# Fitting a minibinder to a CoA-binding protein

This site on a CoA-binding protein from the Terrabacteria group posed a mixed chemical problem: exposed aromatic and aliphatic side chains lay among charged ones. A binder had to cover the oily surface while accommodating the charges beside it. The starting design, a 74-residue minibinder, approached with its first and third helices. All structures and changes in binding described here were computed, and none was confirmed by measurement.

Target sequence: MSVPEELPRSLRLLRDARRIAVVAHSPRLDRPWHAIASYLDDAGYEVSLVNPALDEALGRRCYDRVQELPHAVDLVDVFRLPWETPSVAEEAVAAGAGALWLQLGIVSRRAEAIARAGGLEVVMDRCTMVDHRRLVALGERAPRAP

Starting binder: SEEIRRQKKEWIRRTLPAIAALLAGNPNISEADLSPYIQRLLEKMRGVVNDGDDPNDITREEHERLSDLLISLA

The predicted pose of the binder on its target:
Amino acid sequence: MSVPEELPRSLRLLRDARRIAVVAHSPRLDRPWHAIASYLDDAGYEVSLVNPALDEALGRRCYDRVQELPHAVDLVDVFRLPWETPSVAEEAVAAGAGALWLQLGIVSRRAEAIARAGGLEVVMDRCTMVDHRRLVALGERAPRAP
Amino acid sequence: SEEIRRQKKEWIRRTLPAIAALLAGNPNISEADLSPYIQRLLEKMRGVVNDGDDPNDITREEHERLSDLLISLA
Repeated sequence: MSVPEELPRSLRLLRDARRIAVVAHSPRLDRPWHAIASYLDDAGYEVSLVNPALDEALGRRCYDRVQELPHAVDLVDVFRLPWETPSVAEEAVAAGAGALWLQLGIVSRRAEAIARAGGLEVVMDRCTMVDHRRLVALGERAPRAP
Repeated sequence: SEEIRRQKKEWIRRTLPAIAALLAGNPNISEADLSPYIQRLLEKMRGVVNDGDDPNDITREEHERLSDLLISLA
């Protein structure tokens, strides 16, 4: 008998999430934060935007801080430089988020410690869009809408 | 601060090889295909890792462009 194959924790968190906050700082819409926020929105997640450089993107309001969102989110998807992420972790804890997700290339042990002390799950150094594509390939989520 | 300087250097040291690996794994693009701005940015970042250049001379925008490049290549 083979050992049952379990999804990695990052994939399980992304599979089960409903509400995602995308956190960025750049006002540039031709950057990955915007493309990936759009991707996740098309994939059926309820996407909220936290970006103090903009008032609006993707036809919705941009908030200045995570705790200002009108609803708690399951996952906070972070496009910020590693040394800026501890403050985002504090915001995610104050907002009652379920998980802190630092995008590909973004690692901060301090942000991780803050989030875990606040009871959040933590993922670092992974891309939510890439991992969603893996979930689709595995049959664990539907493809994004055209 | 000295802690942030260390974090910047560590991040550059990790990120440059990750970009190189993604480029090497993609037959449709090489470093020479990247914009002149990005090519100069990579050279500046290599100066930090290889030549002892000060990571604090890298601007916030320059760090963000490197981060964006990594994510875009994935």

Each mutant was made from the best design so far, called the parent, and judged against it.

## Beside the target's Ile106 loop, and away from it

S67D was predicted to confer greatly diminished binding. Binder Ser67 had only grazed target Ile106, and with aspartate the binder could not be placed reliably. A carboxylate is costly to strip of water, which may have made it a poor neighbor for this nonpolar surface. The starting design remained the parent.

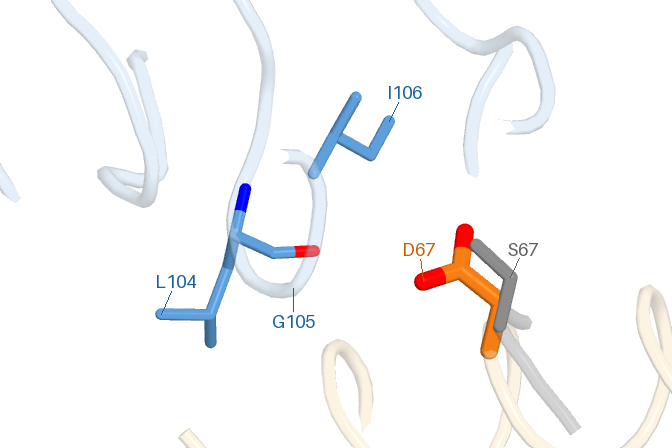
S67D is shown with the old side chain gray, the new one orange, and target Leu104, Gly105 and Ile106 blue. Only one of the repeated predictions is pictured each time, with dashes for its possible hydrogen bonds; the text counts only contacts that most of the models share.

The P17A mutant's modelled hold on the target was firmer, and it became the parent. Neither residue at this binder position touched the target consistently, and binder Ile4 lost its contact with target Trp83, so the contacts did not explain the gain. Alanine may have steadied helix 1 by supplying the backbone NH that proline lacks.

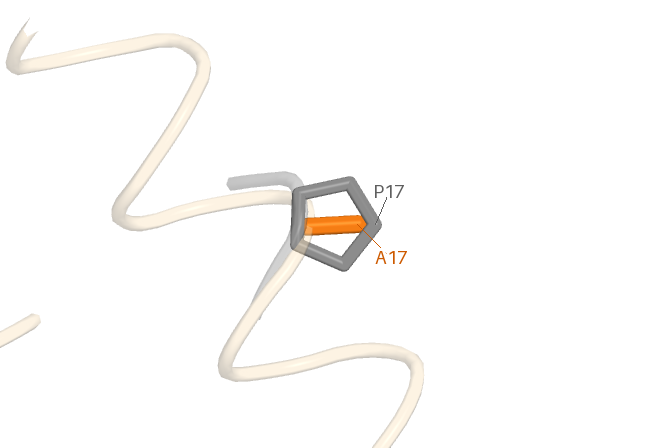
P17A is shown with no target residue near enough to draw.

## The Trp83 patch and the Arg31 edge

With W11Y/R60I, the predicted association deteriorated sharply, and the parent was kept. Binder Tyr11 still lay against target Leu81, Pro82 and Trp83 but lacked tryptophan's hydrogen bond to the Gly105 backbone. Binder Ile60 merely brushed Leu81, giving up arginine's contact with target His25 and salt bridge to Glu84. New salt bridges elsewhere did not compensate, and neither substitution could be blamed alone.

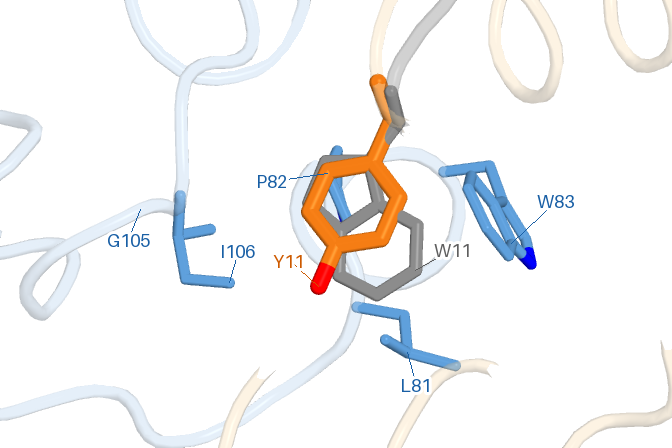
W11Y is shown with target Leu81, Pro82, Trp83 and Gly105.

For D68E/L70W, the computed change was a large decrease in binding, and both were dropped. Binder Asp68 had rested on target Arg31 and Pro32, pairing its charge with the arginine, while binder Leu70 touched target Leu104. No dependable complex emerged. Either larger side chain could have spoiled the fit, even though glutamate preserved the charge.

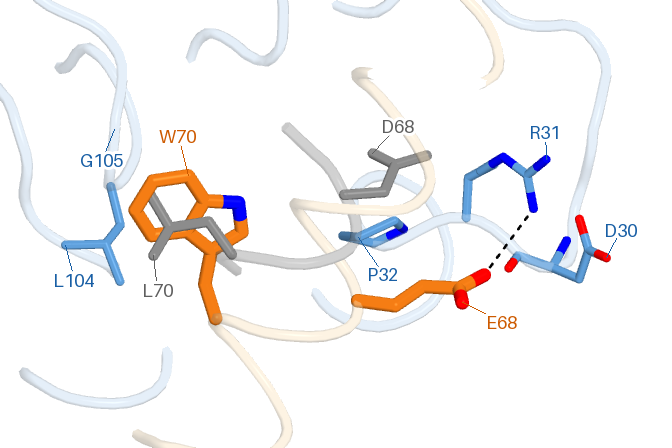
D68E/L70W is shown with target Arg31, Pro32, Leu104 and Gly105.

The predicted effect of T15D/D68M was strongly unfavorable, so the parent stood. The mutant's position on the target was uncertain. Methionine could not replace binder Asp68's salt bridge to target Arg31, and aspartate introduced a charge where binder Thr15 had skimmed target Gly105. Either might have been costly.

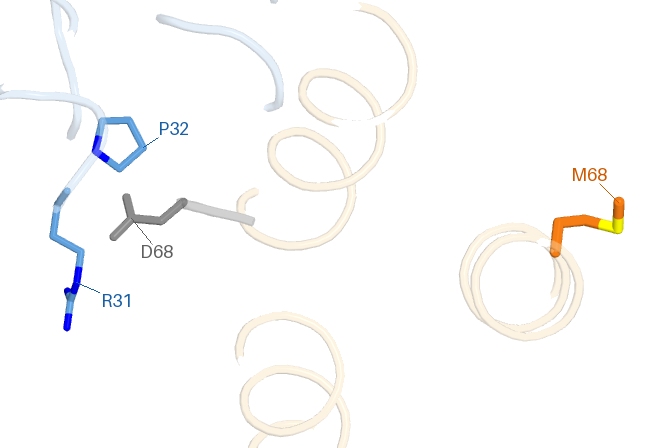
D68M is shown laid onto the parent's pose, beside target Arg31 and Pro32.

## Helix 3 along Leu81 and Arg31

R60T/H63N was predicted to confer improved binding, and both substitutions were carried forward. Binder Thr60 only lightly touched target Leu81 and Glu84. Arginine's salt bridge to Glu84 was gone, but so was its positive charge near target Arg80. Binder Asn63 kept histidine's contacts with target Leu81 and Trp83. Relief of repulsion may have helped, although the two substitutions were not separated.

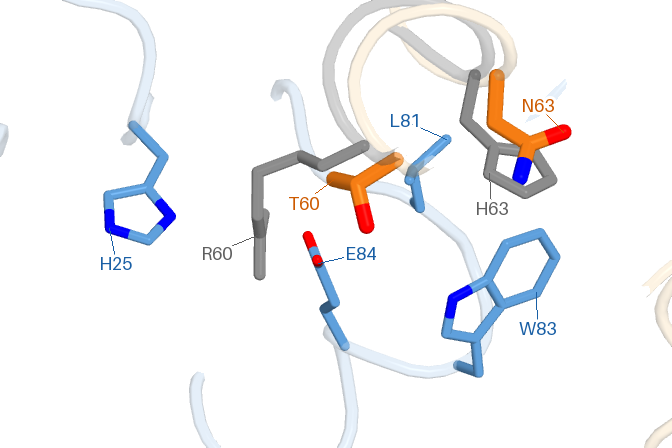
R60T/H63N is shown with target His25, Leu81, Trp83 and Glu84.

The R14V/D68A mutant's expected hold was far looser, and it was discarded. Binder Arg14 had made marginal contact with target Val107 and Asp125, and alanine removed the carboxylate with which binder Asp68 engaged target Arg31. Lost charge pairing was a plausible cause, but there was no trustworthy bound structure to inspect.

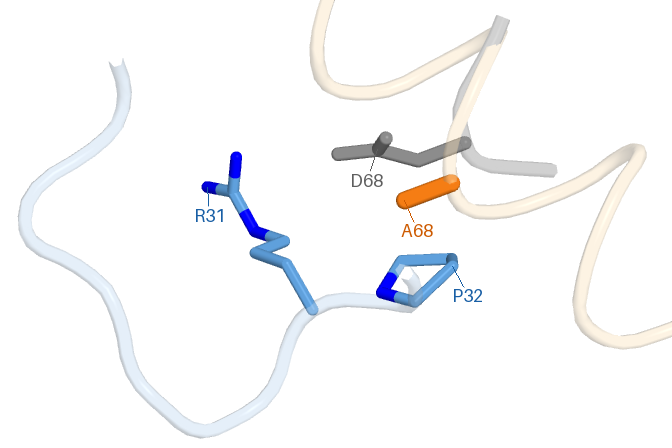
D68A is shown superimposed on the parent's pose, near target Arg31 and Pro32.

With T60V, the modelled association deteriorated greatly, so threonine stayed. Binder Val60 grazed target His25 and Leu81, whereas threonine had grazed Leu81 and Glu84. These side chains are nearly the same size, with a methyl replacing a hydroxyl. The result suggested that polarity mattered beside Glu84, though such faint contacts hardly explained its magnitude.

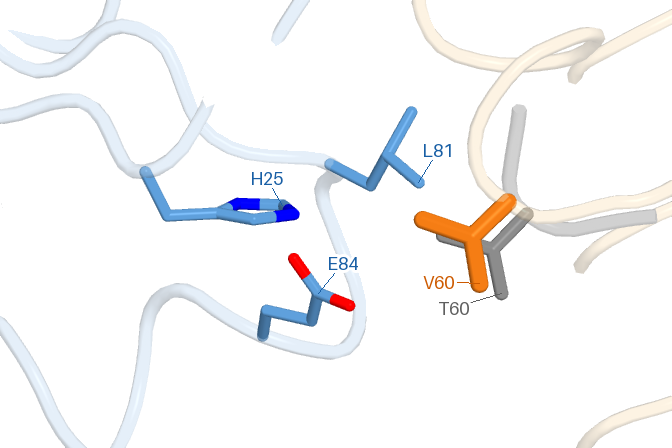
T60V is shown with target His25, Leu81 and Glu84.

E64R/D68P gave a large decrease in computed binding and was not kept. Binder Glu64 had lain against target Leu81, near the like charge of Glu84. Reversing that charge might look helpful, but no reliable arrangement was found. Proline removed binder Asp68's salt bridge and may have distorted helix 3, so the effect of arginine itself remained unknown.

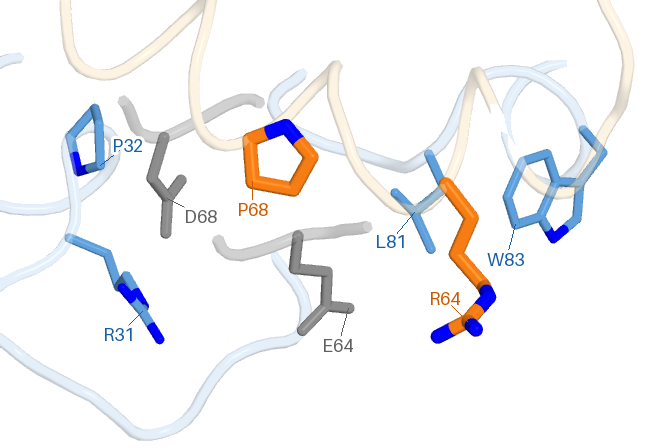
E64R/D68P is shown with target Arg31, Pro32, Leu81 and Trp83.

## The nonpolar surface from Trp83 to Leu104

The predicted effect of N63T was highly unfavorable, and asparagine was retained. Binder Asn63 had reached both target Leu81 and Trp83, while threonine reached only Leu81. Binder Ile4 regained contact with Trp83 without rescuing the mutant. Threonine branches close to the backbone and probably lacked the reach to span both residues.

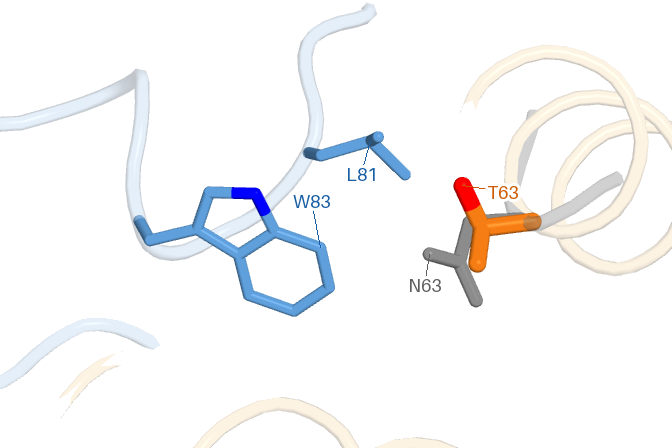
N63T is shown with target Leu81 and Trp83.

L70I was predicted to confer much weaker binding, leaving the parent unchanged. Binder Ile70 kept leucine's contact with target Leu104 and added Gly105, so lost contacts were not the explanation. Moving the branch nearer the backbone may have strained the packing or the helix.

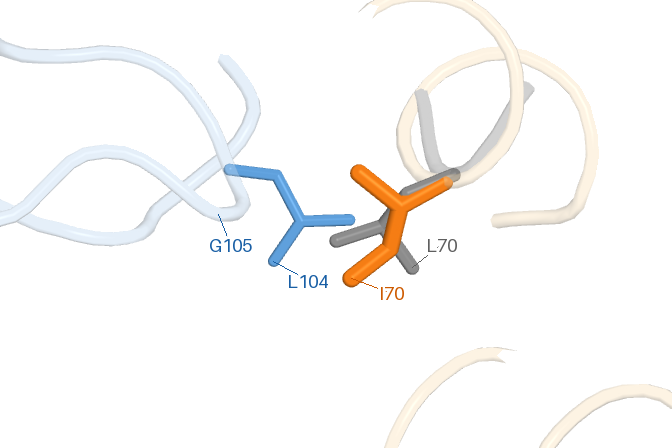
L70I is shown with target Leu104 and Gly105.

## Helix 1 and the flanking arginines

The Q7E/W11F mutant's modelled hold was firmer, and it became the parent. Binder Gln7 had lacked a steady partner in the preceding parent, whereas Glu7 formed a salt bridge with target Arg110. Binder Glu3 also paired with Arg110, and binder Ile4 returned to target Trp83.

Binder Phe11 covered target Leu81, Pro82 and Trp83 without tryptophan's hydrogen bond to Gly105. That bond was therefore dispensable here, a reason for caution in blaming its loss for the earlier tyrosine mutant's result. The new charge pairs plausibly helped, but the gain belonged to the two substitutions together.

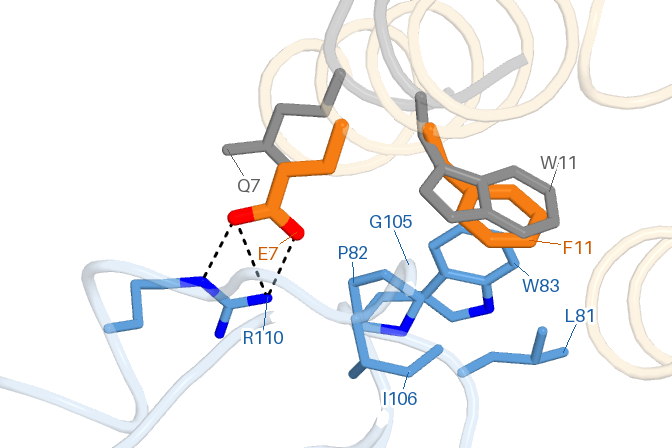
Q7E/W11F is shown with target Leu81, Pro82, Trp83, Gly105 and Arg110.

With I4V/E61F, the predicted association deteriorated severely, and neither was kept. Binder Val4 still touched target Trp83, but Phe61 found no steady partner in place of glutamate's salt bridge to target Arg31. Binder Asn63 also slipped off Trp83. Trading a charge pair for an unengaged ring may have hurt, although valine could have contributed.

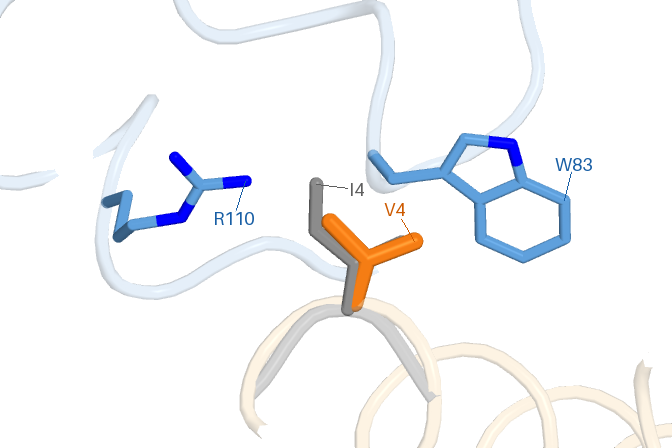
I4V is shown with target Trp83 and Arg110.

## The binder's C-terminus and the face of helix 3

For I71F/A74I, computed binding showed essentially no change, and the parent stayed. Binder Phe71 kept isoleucine's contacts with target Pro32 and Phe79 and added Ile36, Gln103 and Leu104. Binder Ile74 settled against target Leu104 and Cys127, where alanine had only skimmed Leu104 and Val130. Meanwhile, target Arg31 exchanged its salt bridge with binder Glu61 for one with Glu64 and lost its packing against binder Asp68. These shifts may have offset the broader nonpolar coverage.

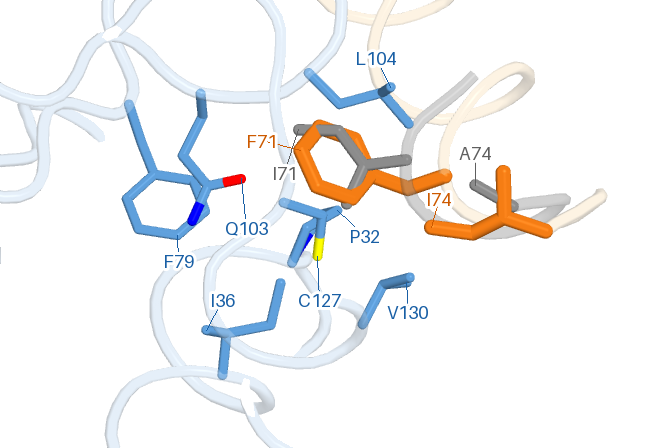
I71F/A74I is shown with target Pro32, Ile36, Phe79, Gln103, Leu104 and Cys127.

The predicted effect of K9L/N63F was roughly neutral, and the pair was not adopted. Binder position 9 had no lasting target contact before or after. Binder Phe63 touched target Leu81 and Trp83 as asparagine had, and binder Glu3 gained packing against target Arg110. This fitted the idea that reaching both residues mattered more than polarity at position 63.

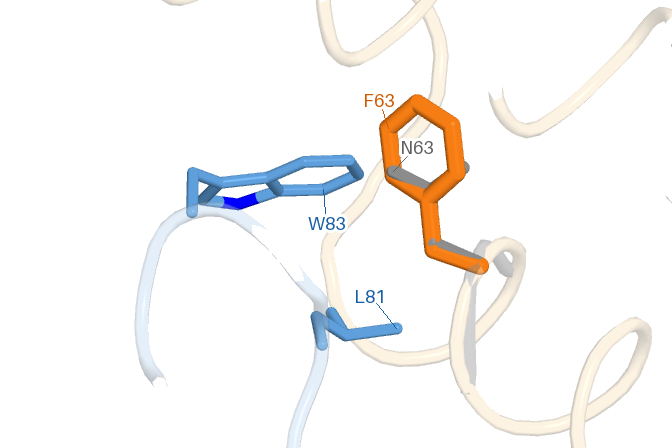
N63F is shown with target Leu81 and Trp83.

E61Y/E64Y was predicted to confer greatly diminished binding and was set aside. Binder Glu61 had paired with target Arg31, and Glu64 had leaned on target Leu81. The mutant could not be positioned with confidence. Removing two acids near the arginine, or adding two bulky rings, could have been responsible.

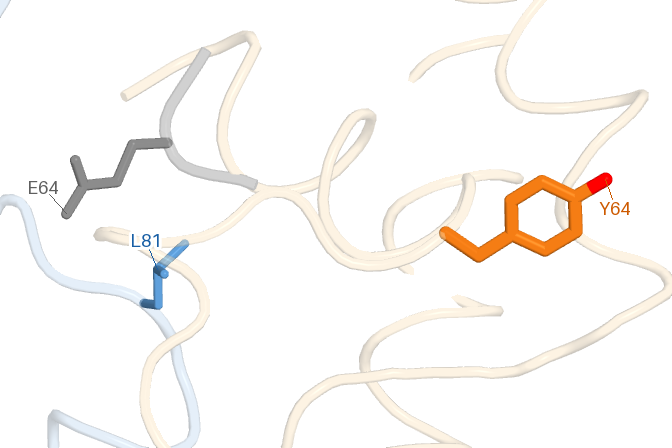
E64Y is shown laid onto the parent's pose, beside target Leu81.

## The whole interface

The best design was Q7E/W11F/P17A/R60T/H63N. It was predicted to bind far better than the start, and its interface was modelled with confidence.

Final binder: SEEIRREKKEFIRRTLAAIAALLAGNPNISEADLSPYIQRLLEKMRGVVNDGDDPNDITTEENERLSDLLISLA

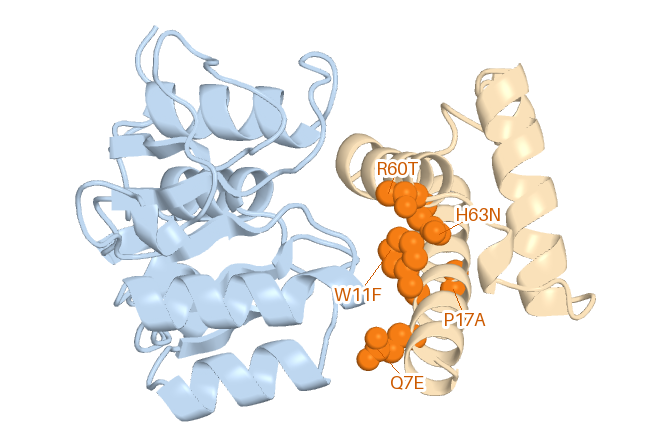
The final complex is shown with the target pale blue, the binder pale orange, and side chains differing from the start as orange spheres.

The predictions favored a nonpolar center flanked by complementary charges. On the binder, Phe11 covered the target's Leu81–Trp83 patch, supported by Ile4, Lys8, Glu64 and a residue at 63 able to reach both Leu81 and Trp83. Binder Leu70 met target Leu104, and Ile71 met target Pro32 and Phe79. Around them, binder acids at 3 and 7 paired with target Arg110, acids at 61 and 68 with target Arg31, and Arg14 with target Asp125. Alanine was preferred to proline at binder position 17, and threonine to valine at 60.

The predictions argued against aspartate at binder position 67 and against the β-branched replacements tried at 63 and 70. Every mutant replacing binder Glu61 or Asp68 fared much worse, though each carried a second substitution. Extra hydrophobic bulk at 71 and 74 touched more of the target but brought no predicted advantage.